# Swapping residues in a minibinder for an Acinetobacter gerneri Sel1 repeat protein

The target is a Sel1 repeat protein from Acinetobacter gerneri.

Target sequence: MKKITLFICSIGLACSTLTQAANNQTTDRDDCQSAAWYSLAAERGDATAQYKLGMMYFNGDEVKTDYKKAFALLNSAAAQNNAQAQYHLATAYEMGIGTQANSQTAFNWYLKAANLGNAKAQYKVADMYQTGQGVAQDHAIAQVWYQKAANQGNTLAQSALNR

Starting binder: MSEREEDRINALLQRLSNIGLDILEERGYELSEDDYNDFMMEMGYRFQQAQAAGEFDLLARSPAAARAFARQVVREFLPEYQGVKQ

A model of the two together, with the target as the first chain:
């Protein structure tokens, strides 16, 4: 589990200085530095760092859970076409975590991630077309998106095509 | 919401999350980063529903209720799991 490592890292201002002070610790150094490292890169606009830090705030990894801060970071990364951030931002809108639930907004973000090739998002787009959630129901379009997700190994999409 | 109340809520969420992760590990599931993130989002969602239903004190006081809750979250998560069960 990451919790003990996360606590130790959270007392340091800069992980590079902490790793120098604890230089005899080998592999835990990367885990120890994750939130501090991503925070520096995220402030400079790095979309991957914004996504990683956003998920750390969501999960409570090295930081206290903060859904509002997680949502803001995911939104920043998603705006820079990070497909993983777009997928999880869509999930946050669907579930109403860190924001008010909105199926139409969720669908729009899932569609963006799906167009970038995110297989889980392709399945969600297919399922939302199939059920008419957040978008007008269209079974033919749903089948196209299920096939795309299934081609990437998504097991729920494979099951949906076999019905 | 006060900082102390936020700390209590966060601590319970983390405890429930760890119970769920332990259940997955005991059952032989290994989580990729993507699977871990999906599980944690399901946990956050279900915890939010439990808070709205007034179940916070029960989950905080009863280890049996906490385990049952985490078990249910695992059940909701497993259909989305894309990894290889060990």
């Amino acid at each position: 589990m990451k919790k003990i490592t996360l606590f130790i890292c959270s007392i340091g201002l800069a992980c590079s200085t902490l790793t120098q002070a604890a230089n005899n610790q080998t592999t835990d150094r990367d885990d120890c530095q994750s939130a501090a490292w991503y925070s520096l890169a995220a402030e400079r606009g790095d979309a991957t760092a914004q996504y990683k830090l956003g998920m750390m705030y969501f999960n409570g990894d090295e930081v206290k859970t903060d859904y509002k801060k997680a949502f803001a970071l995911l939104n920043s990364a998603a705006a820079q076409n990070n497909a993983q951030a777009q997928y999880h931002l869509a999930t946050a809108y669907e579930m109403g975590i860190g924001t008010q639930a909105n199926s139409q907004t969720a669908f729009n973000w899932y569609l963006k991630a799906a167009n970038l090739g995110n297989a889980k998002a392709q399945y969600k787009v297919a399922d939302m077309y199939q059920t008419g959630q957040g978008v007008a129901q269209d079974h033919a379009i749903a089948q196209v998106w299920y096939q795309k997700a299934a081609n990437q190994g998504n097991t729920l999409a494979q099951s949906a095509l076999n019905r | 919401m006060s900082e102390r109340e936020e700390d209590r809520i966060n601590a319970l969420l983390q405890r429930l999350s760890n119970i769920g992760l332990d259940i997955l590990e005991e059952r032989g599931y290994e989580l990729s980063e993507d699977d871990y993130n999906d599980f944690m989002m399901e946990m956050g969602y279900r915890f939010q529903q439990a808070q709205a239903a007034g179940e916070f004190d029960l989950l905080a006081r009863s280890p049996a209720a906490a385990r049952a809750f985490a078990r249910q979250v695992v059940r909701e998560f497993l259909p989305e799991y894309q990894g290889v069960k060990q």

Every structure and binding outcome here is a computer prediction, not a laboratory measurement.

Round 1. Carrying Glu3Met and Asp34Glu, the binder is predicted to bind about as well as the starting design, which remains the incumbent. In helix 1, position 3 only grazes the target's Lys64 either way. In helix 2, the longer Glu34 trades a hydrogen bond with the target's Gln84 for packing against its Lys120.

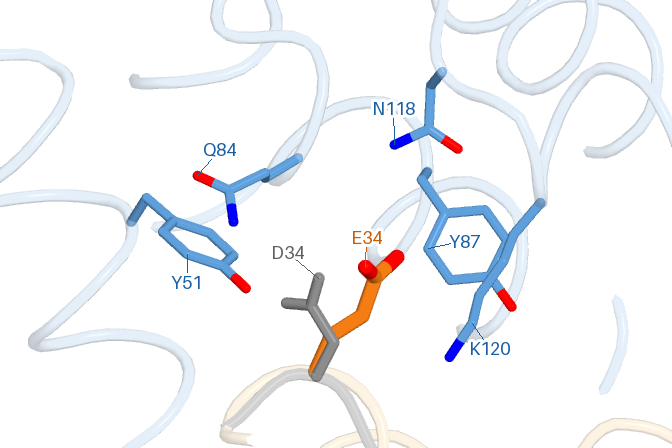
Asp34Glu near the target's Gln84 and Lys120, with the old side chain gray, the new one orange and target residues blue. Each close-up shows one of several predicted models, with close polar atoms joined by dashes; the discussion ignores those that don't recur across predictions.

Round 2. For Met40Tyr, Gln48Thr and Gln82Tyr, predicted binding falls far below the incumbent's. Met40 in helix 2 normally rests against the target's Asn59, while Gln48 and Gln82 hydrogen-bond to the target backbone at Gly96 and Thr155. The variant cannot be placed reliably, so its new contacts are unknown.

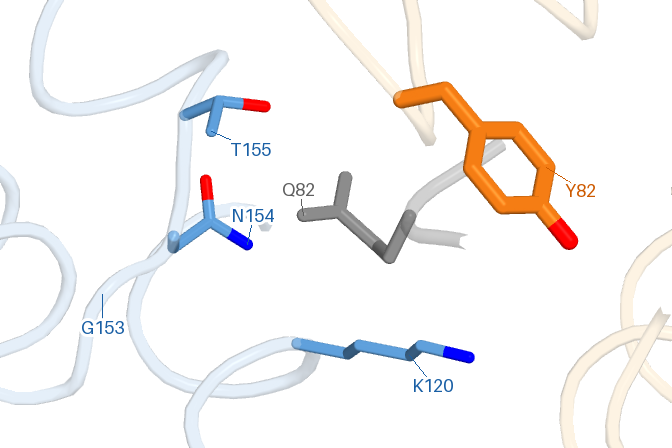
Gln82Tyr near the target's Asn154 and Thr155.

Round 3. Glu33Met and Tyr36Ala are predicted to destabilize the complex greatly. In the incumbent's helix 2, Glu33 forms a salt bridge with the target's Lys52, and Tyr36 lies against its Asn59 and Asp61, hydrogen-bonding to the latter. No dependable arrangement emerges, plausibly because methionine lacks the charge and alanine lacks both ring and hydroxyl.

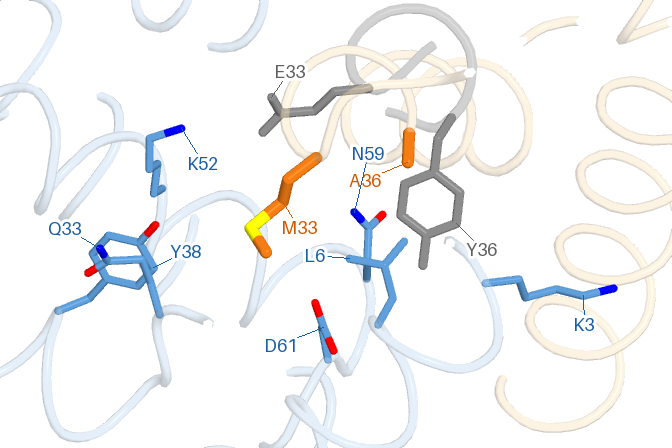
Tyr36Ala and Glu33Met with the target's Lys52, Asn59 and Asp61.

Round 4. The binder takes on Glu33Arg and Glu80Asp, and its predicted affinity falls sharply. Arg33 gives up the salt bridge to the target's Lys52 and forms one with its Asp61. In helix 4, Asp80 settles against the target's Leu156, which Glu80 only brushed. The new ion pair apparently cannot replace the old, though either swap could contribute to the loss.

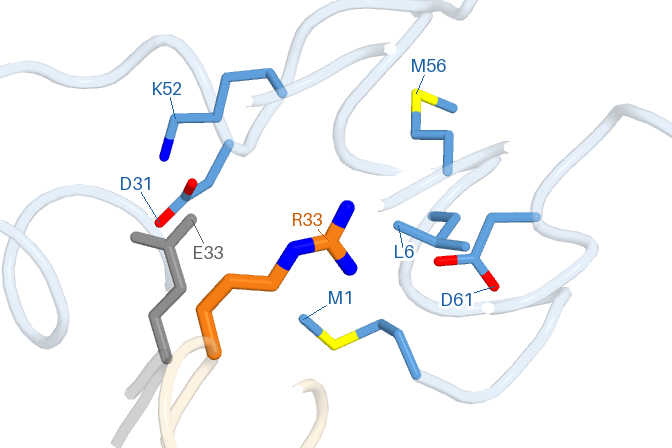
Glu33Arg with the target's Lys52 and Asp61.

Round 5. With Glu3Asp and Asn37Glu, the binder is expected to grip the target far worse, and its placement is uncertain. Glu3 is peripheral, but Asn37 hydrogen-bonds to the target's Tyr51 and Asn59 and sits against its Met55. That makes Asn37Glu the likelier cause: glutamate is longer, charged and unable to donate a hydrogen bond from its side chain.

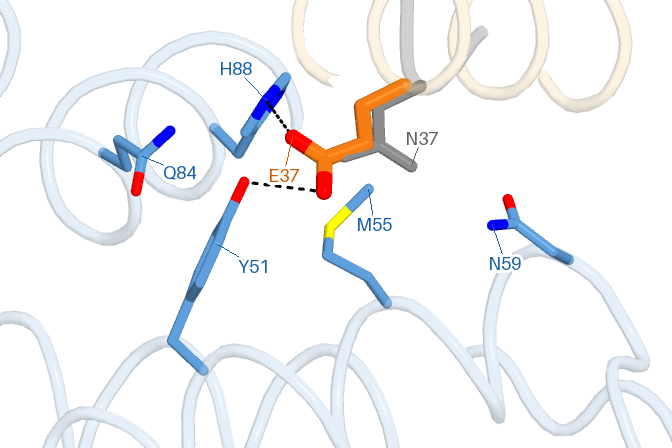
Asn37Glu among the target's Tyr51, Met55 and Asn59.

Round 6. Carrying Asp7Ser, Asn18Thr and Tyr36Phe, the binder is predicted to be weaker than the incumbent. Ser7 loses the salt bridge to the target's Lys64, and position 18 merely skims the target's N-terminus either way. Phe36 touches the target's Phe7, Ile8 and Asn59 but has no hydroxyl for Asp61. The added hydrophobic contact seems not to repay the lost polar ones.

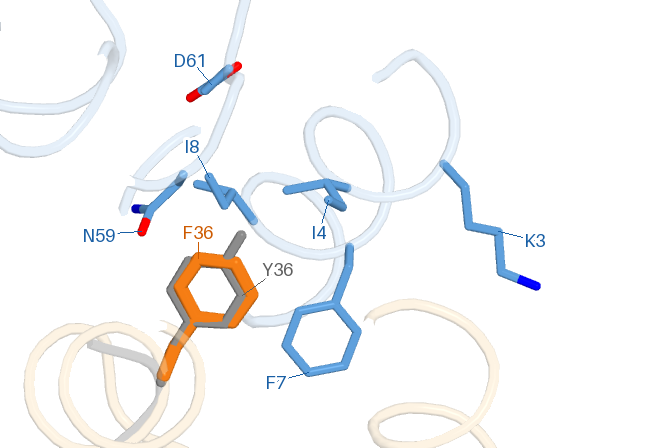
Tyr36Phe with the target's Phe7, Ile8, Asn59 and Asp61.

Round 7. For Asn37Leu, Met40Lys and Tyr45Phe, the computed result is a large loss of binding, with no trustworthy model of the complex. Leucine resembles asparagine in size but cannot make its hydrogen bonds to the target's Tyr51 and Asn59. Lys40 also adds a charge, and Phe45 drops the hydroxyl from a ring that lay on the target's Met95. These effects cannot be separated.

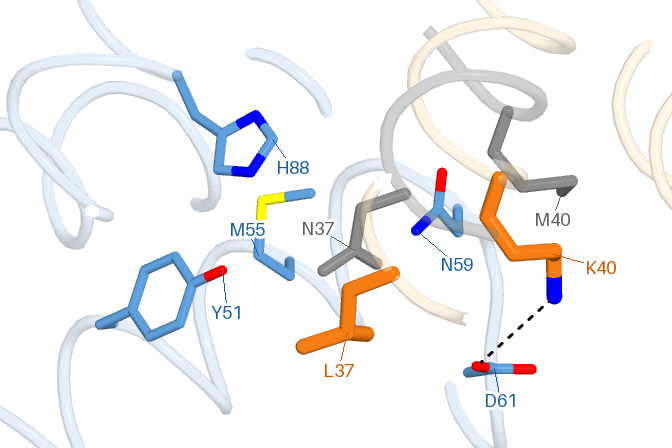
Asn37Leu and Met40Lys near the target's Tyr51, Met55 and Asn59.

Round 8. Tyr36Met and Gln82Ser are predicted to destabilize the complex. Met36 finds no lasting partner where tyrosine engaged the target's Asn59 and Asp61. The short Ser82 loses the hydrogen bond to the target's Thr155 backbone and keeps only glancing contacts. Alanine, phenylalanine and methionine at position 36 all accompany losses, suggesting that tyrosine's hydroxyl matters.

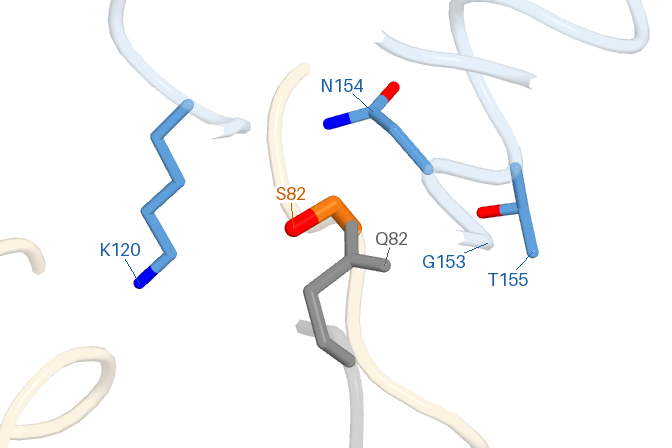
Gln82Ser near the target's Lys120, Asn154 and Thr155.

Round 9. The binder takes on Met40Gln and Tyr45Arg, and its modelled affinity falls steeply. Gln40 still meets the target's Asn59, and Arg45 its Met95, but the binder shifts. Its Asn10, Met41 and Gln82 lose their contacts with the target's Lys64, Ala92 and Thr155, respectively. More polar side chains here may seat helix 2 poorly even while touching the same partners.

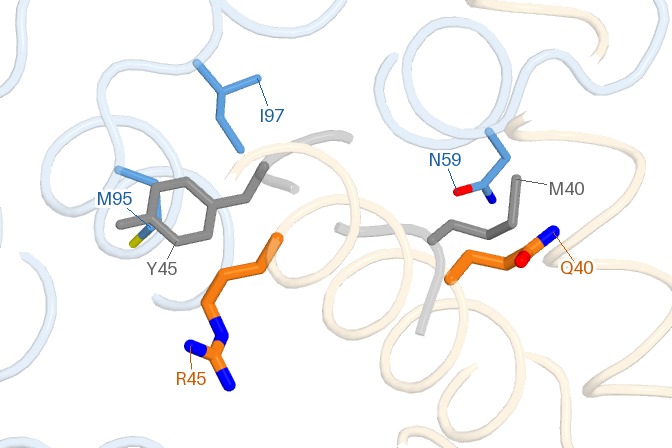
Tyr45Arg and Met40Gln with the target's Asn59, Met95 and Ile97.

Round 10. With Leu21Asn, Asp35Asn and Tyr45Phe, the binder is expected to grip the target worse. Neutral Asn35 loses aspartate's salt bridge to the target's Lys120, a plausible cause, while Phe45 keeps the contact with its Met95. Position 21 has no stable target contact either way, though replacing leucine could disturb the binder's own packing.

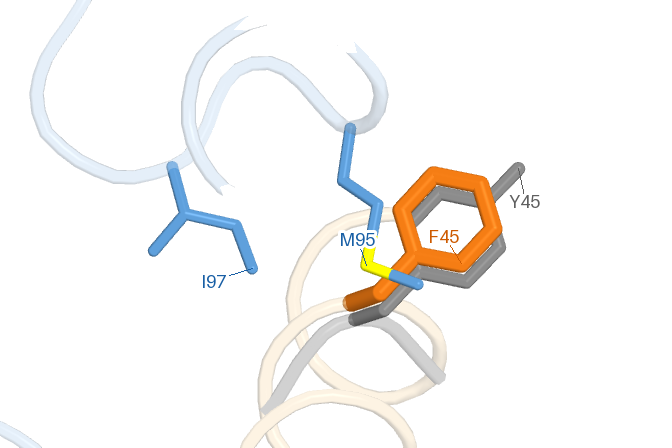
Tyr45Phe beside the target's Met95 and Ile97.

Round 11. Carrying Glu42Ile, Gln48Val and Tyr81Lys, the binder is predicted to be weaker. None of the new side chains holds onto the target, and valine cannot reproduce Gln48's hydrogen bond to the target's Gly96 backbone. The damage seems to spread, since the binder's Asp35, Met41 and Gln82 lose their links to the target's Lys120, Ala92 and Thr155, respectively.

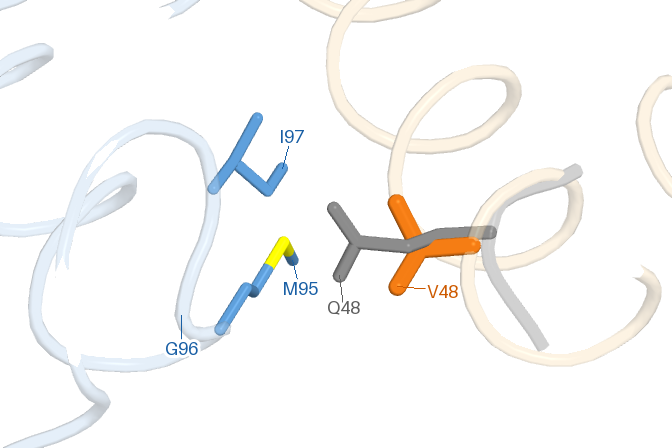
Gln48Val near the target's Met95, Gly96 and Ile97.

Round 12. For Glu3Lys, Asn10Gln and Glu80Lys, the computed result is a gain in binding, and this variant becomes the incumbent. Asn10 lay against the target's Lys64 and hydrogen-bonded to its Thr65 backbone; the longer Gln10 nestles against both and still bonds to Thr65. The binder's Asn37 and Gln82 also gain packing on the target's His88 and Lys120. Gln10 is a plausible contributor, since Lys3 brings a like charge near the target's Lys64 and Lys80 makes only faint contact, but no swap is isolated.

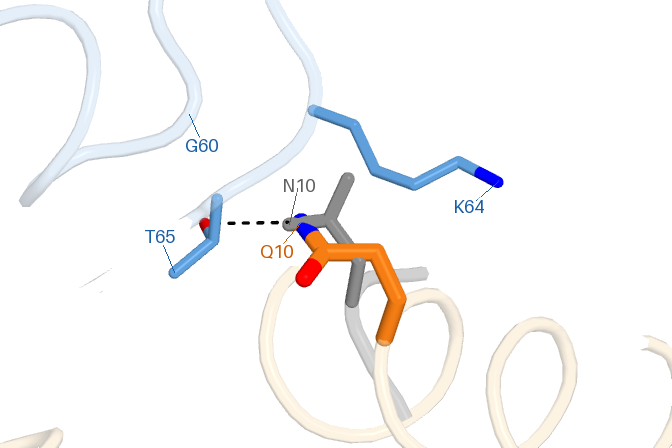
Asn10Gln with the target's Lys64 and Thr65.

Round 13. Gln14Lys, Glu33Ala and Asp38Ser are predicted to destabilize the complex greatly relative to the new incumbent. Lys14 gains a hydrogen bond to the target's Gly60 backbone. However, Ala33 abandons the target's Lys52, and Ser38 loses both a salt bridge to its Lys120 and a hydrogen bond to its His88. Stripping these acids from helix 2 probably outweighs the new bond.

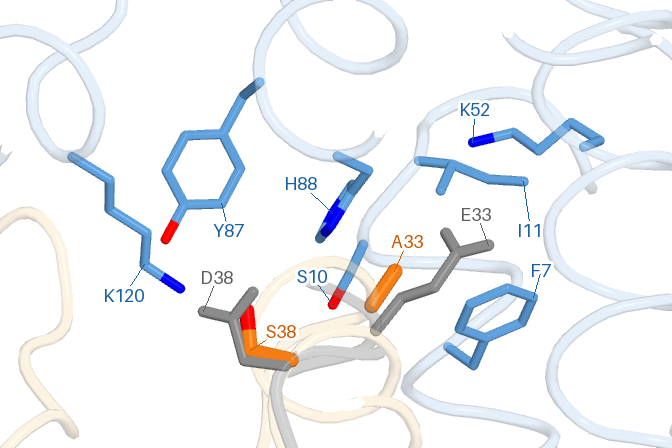
Asp38Ser and Glu33Ala with the target's Lys52, His88 and Lys120.

Round 14. The binder takes on Asp34Glu and Glu42Tyr, and its predicted affinity rises, so both are carried forward. Glu34 reaches the target's Lys120, which Asp34 only brushed, while position 42 stays in light contact with the target's Met95. The binder's Met41 gains packing on the target's Ile97, and its Glu25 pairs with the target's Lys3. Asp34Glu brought no net gain in round 1, so Tyr42 or the changed background may matter.

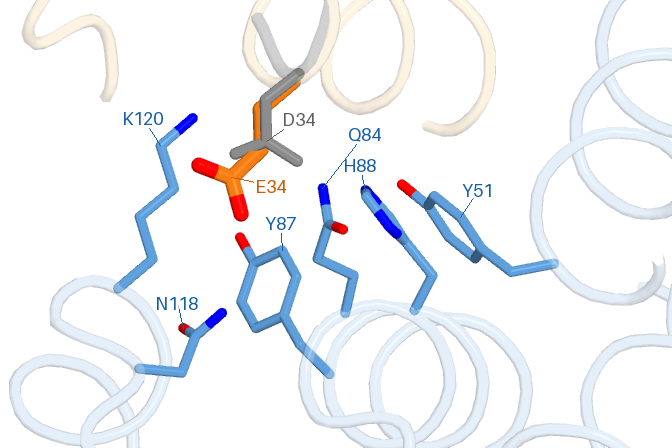
Asp34Glu with the target's Tyr87, Asn118 and Lys120.

Round 15. With Pro79Glu and Gln82Phe in helix 4, the binder is expected to grip the target better and becomes the incumbent. The contacts do not explain why. Gln82's hydrogen bond, by now to the target's Asn154, disappears, as does the salt bridge from the binder's Glu25. Both new side chains only skim the target's Leu156.

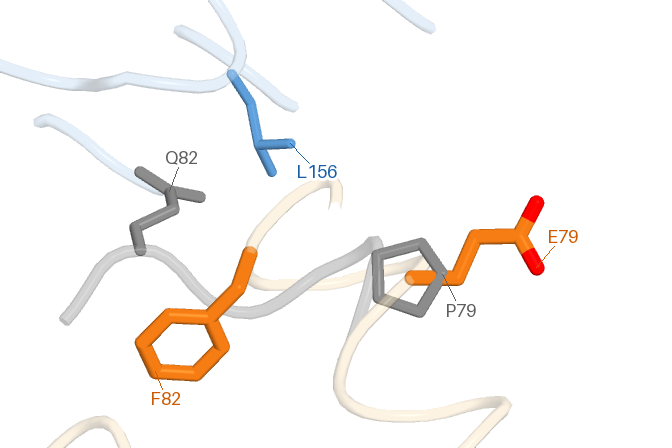
Gln82Phe and Pro79Glu near the target's Leu156, with the old binder laid onto the new pose.

The best design overall carries Glu3Lys, Asn10Gln, Asp34Glu, Glu42Tyr, Pro79Glu, Glu80Lys and Gln82Phe. It is predicted to bind far better than the starting design, with a confidently modelled interface.

Final binder: MSKREEDRIQALLQRLSNIGLDILEERGYELSEEDYNDFMMYMGYRFQQAQAAGEFDLLARSPAAARAFARQVVREFLEKYFGVKQ

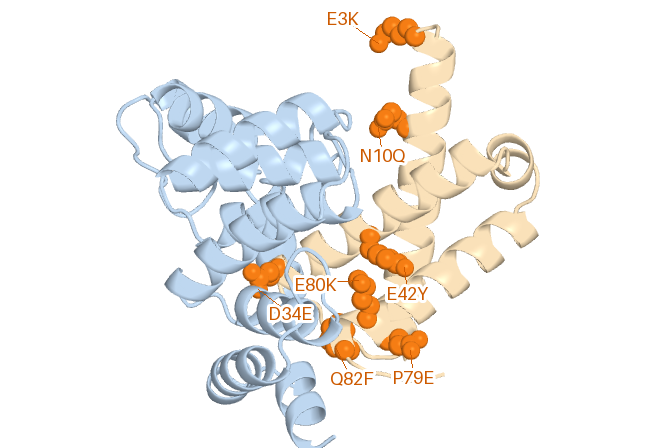
The final complex, with the target pale blue, the binder pale orange and side chains that differ from the start as orange spheres.

The predictions favor a binder whose helix 2 carries the interface. It offers acids to the target's lysines: Glu33 for Lys52, and Asp35 and Asp38 for Lys120, with Glu34 alongside. It keeps Tyr36 to hydrogen-bond with the target's Asp61, and Asn37 for the target's Tyr51 and Asn59, with Met40 also resting on Asn59. The binder's Met41, never swapped, supplies a flexible hydrophobic side chain to the target's Met55, Phe58, His88, Thr91, Ala92 and Ile97. Its aromatic Tyr42 and Tyr45 cover the target's Met95. On helix 1, Asp7 and Gln10 suit the target's Lys64 and Thr65.

The predictions argue against removing the helix 2 acids that form salt bridges, replacing the binder's Tyr36, Asn37, Met40 or Tyr45, or putting short branched residues at position 48, although each such swap came with others. Binder positions 3, 79, 80 and 82 appear more open to change, but their contacts give little guidance on which side chain to choose.